Recognition of an FCP1 homology domain by a minibinder

A tyrosine on a helix of the target, an FCP1 homology domain-containing protein from the Pentapetalae, offers a binder both an aromatic face and a hydroxyl group. The starting design, a 64-residue minibinder, gathers nonpolar side chains around it and pairs with several target strands. All structures and outcomes here are model predictions, untested by experiment.

Target sequence: MIKPSIYGLMMNFYVLKRPGVDEFLEAISKKYEVVVFTAGLEPYASLLLDILDPKGLISHRLYRYSCKQLGRGRFIKDLSKIGRDLKQVVIVDDNPKSYTLQPANAIPIKRFEDDIEDRELEKLMVFFERNCDGFKDMRDAVKQYLDGNDTMRQTLSL

Starting binder: VVLFLGDDDDDDDPFGVLRSPLFRMVPADNPEFRERLERFAEAGRYFEITIRRDGDKVTATVHQ

Backbone model:
Amino acid sequence: MIKPSIYGLMMNFYVLKRPGVDEFLEAISKKYEVVVFTAGLEPYASLLLDILDPKGLISHRLYRYSCKQLGRGRFIKDLSKIGRDLKQVVIVDDNPKSYTLQPANAIPIKRFEDDIEDRELEKLMVFFERNCDGFKDMRDAVKQYLDGNDTMRQTLSL
Amino acid sequence: VVLFLGDDDDDDDPFGVLRSPLFRMVPADNPEFRERLERFAEAGRYFEITIRRDGDKVTATVHQ
């Protein structure tokens, strides 16, 4: 293991919160079991999640060791391994490579950069609060959501 | 219902910056983002951290 120099070991970052993230977590945690499934390493990702979720609205956290690794830098989030019925699971992810094993359970989301006017979490909050209630299989709810959004054809090709 | 999240571009990231649908990390010394950071600050939608790395060990300190 290579130990870096002291001057190469420290950096300051701004962490930009996606617009609506606090409202999103607050709203969906009232109806849903919220699980973060990240390809990040636990010692690193856990620190950021502690800061972002001080109220503990995230019920469970899954890290890189829970992903299926296929080659260099490709991590797949296998939803069959999380101990929940796939009819009751939706994953939201900005990396289509992550959910290739259960694409019917996935809502693609645009990657967040720095747009203070981003409304993507707000749209998802409306979906989870209002549009899912009539479905026994969430994969049908996902399909209806995607069919109603013309931009999803382009994201599914990614 | 299970939700979320994580970008795995870390193979190409020399600093191990975590990407997420919920947030973005920006180096604090990047002048191209100053105007945008001011708008995030007015909305109360950012925080500053210092990350120290010692091989695979990482610690973070929050500044607010």
């Amino acid at each position: 293991m290579i130990k870096p120099s002291i001057y190469g070991l420290m950096m300051n970052f701004y962490v930009l919160k996606r617009p609506g993230v606090d409202e999103f977590l607050e709203a969906i945690s009232k109806k849903y079991e919220v699980v973060v499934f990240t390809a990040g390493l636990e010692p690193y990702a856990s620190l950021l999640l502690d800061i972002l979720d001080p109220k503990g609205l995230i019920s469970h956290r899954l890290y890189r060791y829970s992903c299926k690794q296929l080659g260099r830098g490709r991590f797949i989030k296998d939803l069959s391994k999380i101990g929940r019925d796939l009819k009751q699971v939706v994953i939201v992810d900005d990396n289509p490579k992550s959910y290739t094993l259960q694409p019917a359970n996935a809502i693609p989301i645009k990657r967040f950069e720095d747009d203070i006017e981003d409304r993507e979490l707000e749209k998802l909050m409306v979906f989870f609060e209002r549009n899912c209630d009539g479905f026994k299989d969430m994969r049908d709810a996902v399909k209806q959501y995607l069919d109603g959004n013309d931009t999803m054809r382009q994201t599914l090709s990614l | 219902v299970v939700l979320f999240l994580g970008d795995d571009d870390d193979d190409d990231d020399p600093f191990g910056v975590l990407r997420s649908p919920l947030f973005r990390m920006v180096p604090a010394d990047n002048p191209e983002f100053r105007e945008r950071l001011e708008r995030f600050a007015e909305a109360g939608r950012y925080f500053e951290i210092t990350i120290r790395r010692d091989g695979d060990k990482v610690t973070a300190t929050v500044h607010q």

The tyrosine is target Y44. Every mutation is in the binder, and each mutant is compared with the current lead, initially the starting design.

G16P is predicted to stabilize the complex and becomes the current lead. The loop glycine only grazes target Y44, whereas proline rests against it and forms a backbone hydrogen bond to it. The ring plausibly adds nonpolar surface while restraining a flexible loop.

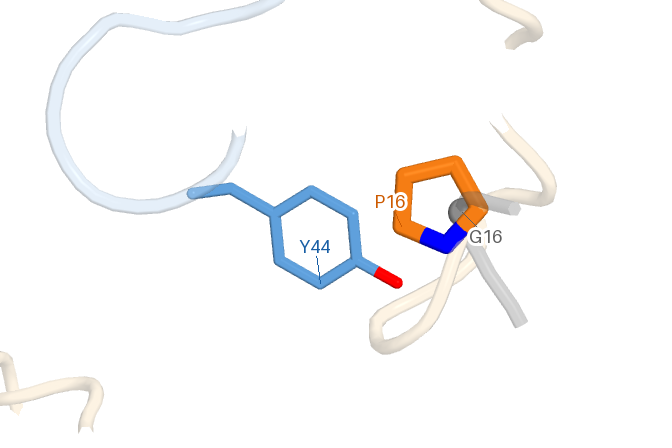
G16P beside target Y44, with the old side chain gray, the new one orange and target residues blue. The close-ups each come from a single predicted structure, whose polar contacts are dashed; the discussion ignores those that don't recur across predictions.

R45D is predicted to strengthen binding and is carried forward. Both loop residues make a backbone hydrogen bond with target K17, but aspartate also lies against the lysine and forms a salt bridge. That attraction appears to outweigh the like charge of nearby target D22.

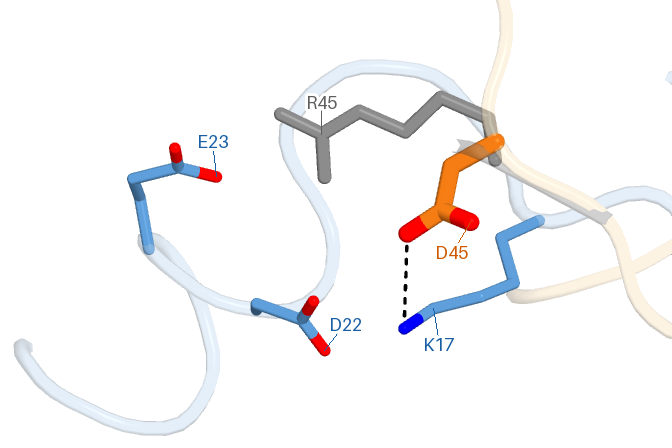
R45D with target K17, D22 and E23.

The mutant combining V1P, F4I and D45R underperforms in silico and is set aside. The binder's first strand shifts: position 1 moves from target V35 to Y32, and position 4 trades packing on target V36 and L49 for F37, V89 and I91. Arginine at 45 gives up the salt bridge to target K17. Undoing that earlier gain is a likely cost, though this mutant cannot separate the three effects.

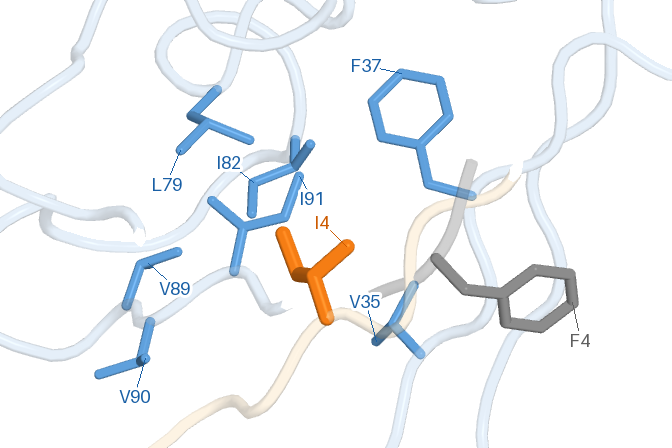
F4I near target F37, V89 and I91, with the old binder laid onto the new pose.

D29G scores level with the current lead and is not kept. The loop aspartate merely brushes target M11, and glycine has no lasting contact, so there seems little to lose.

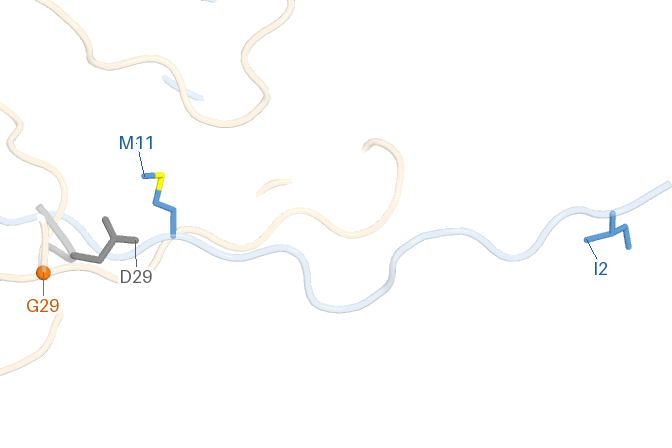
D29G with target I2 and M11.

P16L is predicted to weaken binding. Leucine reaches target F13 as well as Y44, but the backbone hydrogen bond to Y44 passes to binder V17. Since proline outperforms both glycine and leucine, its hold on the loop's shape may matter more than bulk. Proline stays.

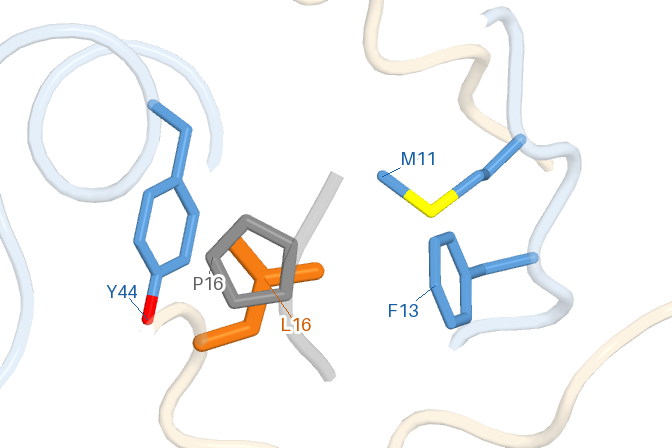
P16L with target M11, F13 and Y44.

A43Q makes no appreciable difference in silico, and alanine is retained. Both residues touch target I116 from the binder's helix, and the longer, polar glutamine finds no new partner.

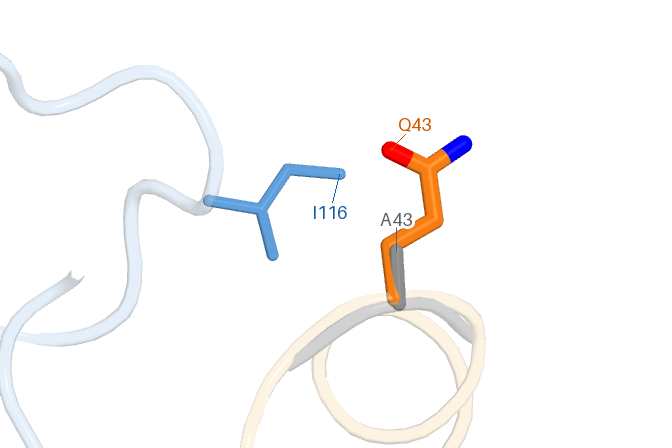
A43Q beside target I116.

F15A is predicted to destabilize the complex and is dropped. The loop phenylalanine covers target G8, L9, M10, M11 and F13, while alanine keeps no steady contact. A methyl group is presumably too small to span this largely nonpolar stretch.

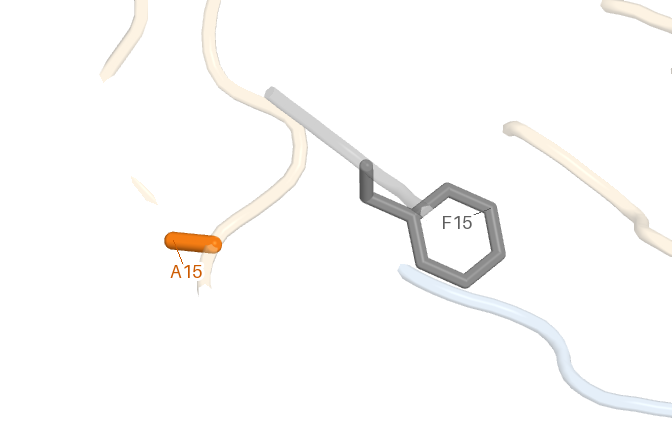
F15A, with the old binder laid onto the new pose and no target residue near enough to draw.

With A28V the prediction is essentially unchanged, so alanine remains. Either loop residue makes a backbone hydrogen bond with target N12 and lies against N12, F13 and Y14. The extra methyl groups fit but reach nothing new.

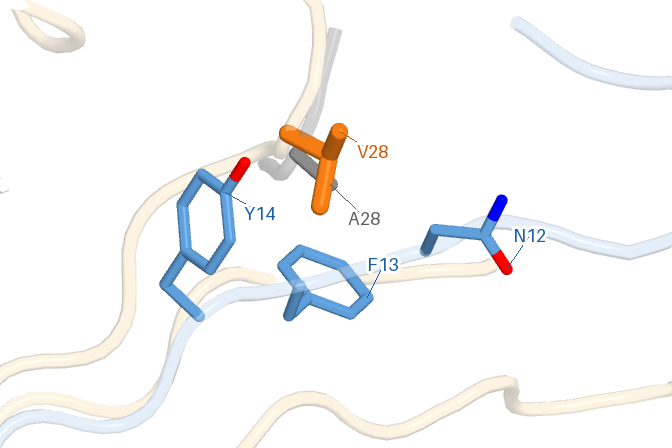
A28V with target N12, F13 and Y14.

P21R is inferior by the score and is not adopted. Arginine preserves this loop's backbone hydrogen bond to target R18, touches target I109 and adds salt bridges to target D93 and D94. These apparent gains do not explain the result. Losing proline's rigidity, or stripping water from the charged groups, may cost more than the ion pairs return.

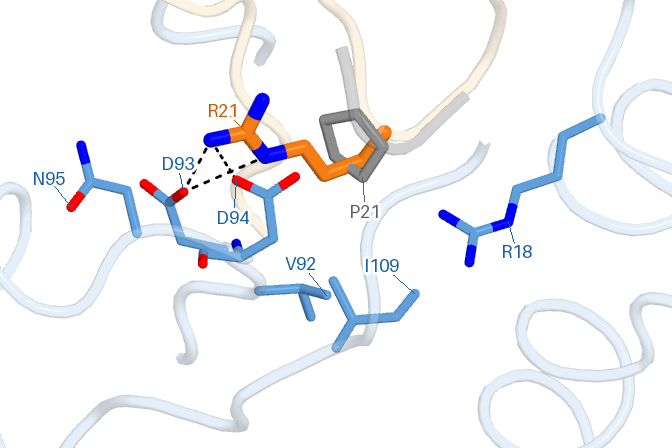
P21R with target R18, D93, D94 and I109.

M25K scores far below the current lead and is discarded. From the binder's third strand, methionine nestles among target F13, Y44 and L48, but lysine keeps only F13. Although the side chains are similar in length, lysine ends in a charge, which this hydrophobic cluster probably cannot accommodate.

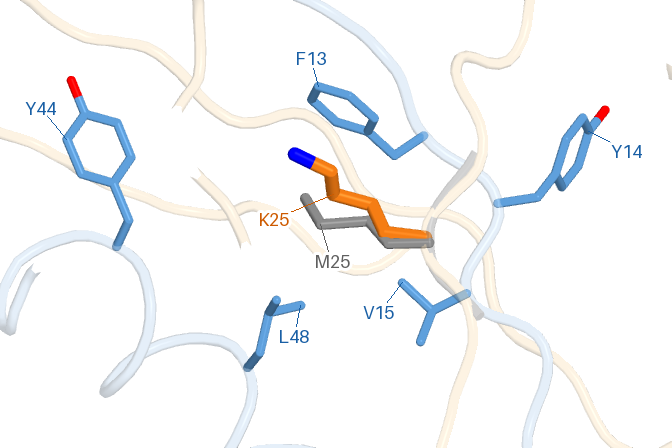
M25K with target F13, Y44 and L48.

V1P alone neither outperforms nor underperforms in silico, and it is not taken up. Valine touches target V35, whereas proline meets target Y32 and M138 and makes a backbone hydrogen bond with E33. The exchange seems even, which suggests that V1P by itself does not account for the earlier triple mutant's decline.

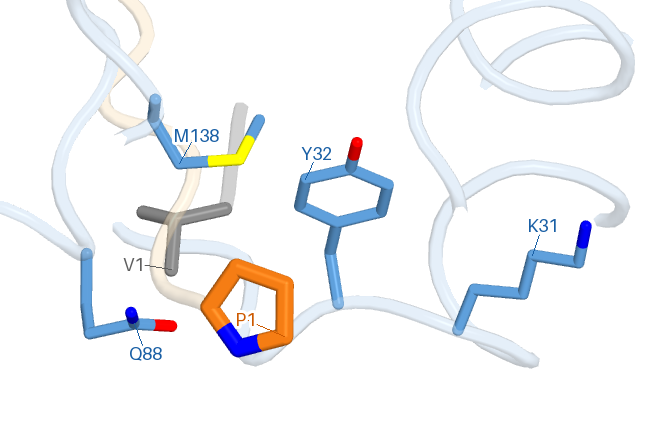
V1P near target Y32 and M138, with the old binder laid onto the new pose.

Together, V1P, F4I and D7M are predicted to strengthen binding, and all three enter the current lead. The first strand again changes register. P1 sits at target Y32, and I4 lies against target F37, V89 and I91, its backbone bonded to V90 and V92. Where binder D7 only skimmed target G73, M7 packs against target V36, T38 and L49 and makes backbone hydrogen bonds to F37, A39, T38 and K77.

Methionine thus occupies roughly the place that binder F4 vacates, a nonpolar site ill suited to aspartate. This may be what makes the shifted strand favorable. However, neither F4I nor D7M is tested alone, and this mutant also retains D45, so the credit belongs to the combination.

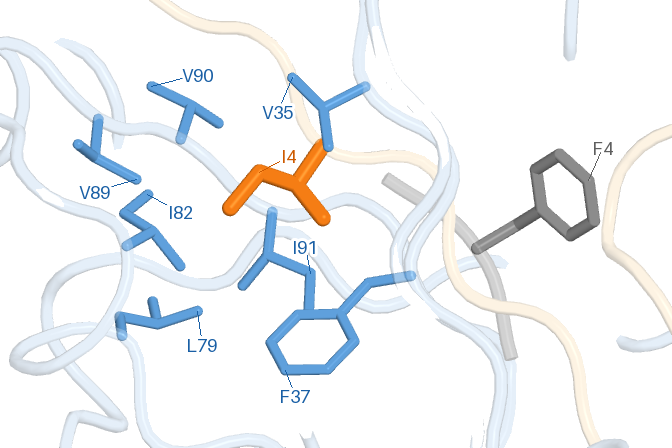
F4I near target F37, V89 and I91, with the old binder laid onto the new pose.

L37V is predicted to destabilize the complex severely, and leucine stays. On the binder's helix, leucine spans target Y14 and L16, while the shorter valine reaches only Y14. Valine also favors helices less, which may contribute, since the L16 contact comes and goes in other mutants without so large a penalty.

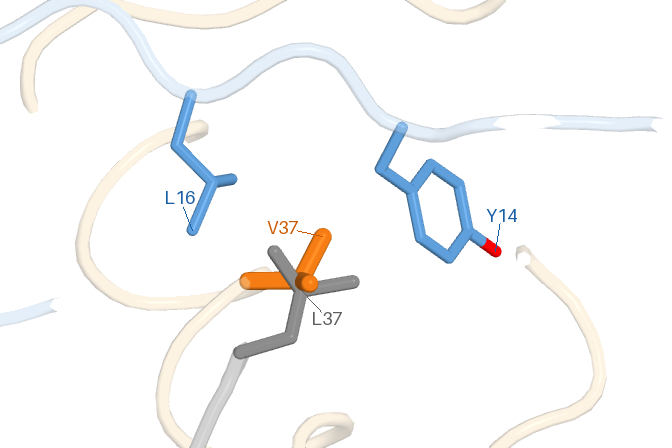
L37V with target Y14 and L16.

R52V underperforms in silico and is not retained. Both residues lie against target M10 from the binder's fourth strand, so the local contacts offer no explanation. Elsewhere, binder P21 loses touch with target D93 and D94, and binder L37 with target L16, hinting at a wider adjustment.

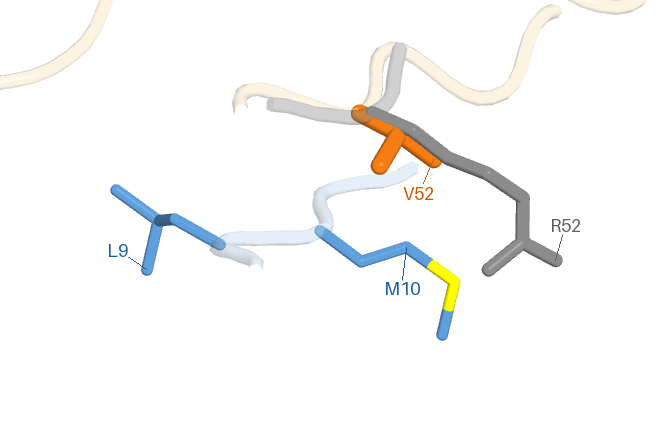
R52V with target L9 and M10.

R53L scores below the current lead, which keeps its arginine. Leucine preserves this strand's backbone hydrogen bond with target L9, packs against that residue and adds a backbone bond with target G8. The added contacts leave the decline unexplained.

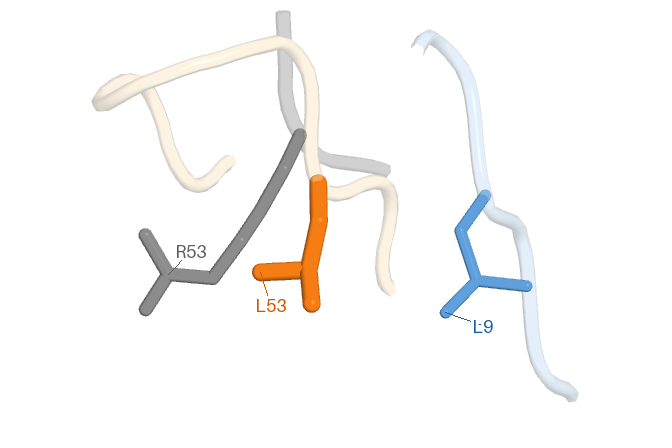
R53L beside target L9, with the old binder laid onto the new pose.

D8E is predicted to weaken binding and is left out. In the binder's first strand, aspartate forms a salt bridge with target K77 and a hydrogen bond with N95, despite lying near the acidic D93 and D94. Glutamate keeps the N95 bond and is still near D94, but loses K77. The extra methylene probably carries the charge out of position.

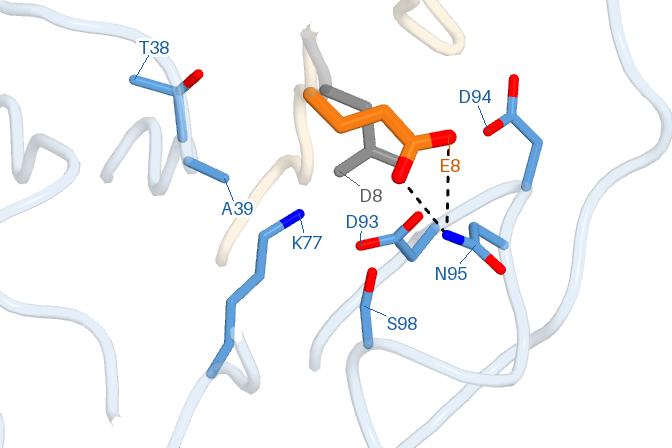
D8E with target K77, D93, D94 and N95.

The best design overall carries V1P, F4I, D7M, G16P and R45D. It scores far above the starting design, and its interface is predicted with confidence.

Final binder: PVLILGMDDDDDDPFPVLRSPLFRMVPADNPEFRERLERFAEAGDYFEITIRRDGDKVTATVHQ

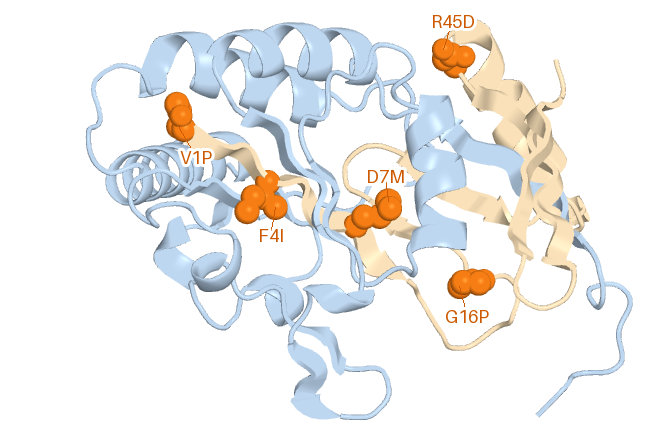
The final complex, with the target pale blue, the binder pale orange and side chains that differ from the start as orange spheres.

The predictions favor a binder that pairs its backbone with the target's strands and covers the adjoining surfaces with nonpolar side chains. The clearest preferences are methionine over lysine at binder position 25, against target F13 and Y44, and leucine over valine at 37, against target Y14 and L16. Position 15 benefits from a large hydrophobic group along target L9 to F13, and proline suits loop positions 16 and 21. In the first strand, I4 and M7 are favored as a set with P1, meeting the target around I91 and L49 respectively.

Among charged residues, the predictions favor aspartate at binder positions 8 and 45, facing target K77 and K17, and the original arginines at 52 and 53. Positions 28, 29 and 43 tolerate the changes tried but gain nothing. They disfavor placing charge in the cluster around target Y44, shortening the hydrophobic anchors and lengthening an acid that already meets its partner. Extra contacts, even salt bridges, do not by themselves ensure stronger predicted binding.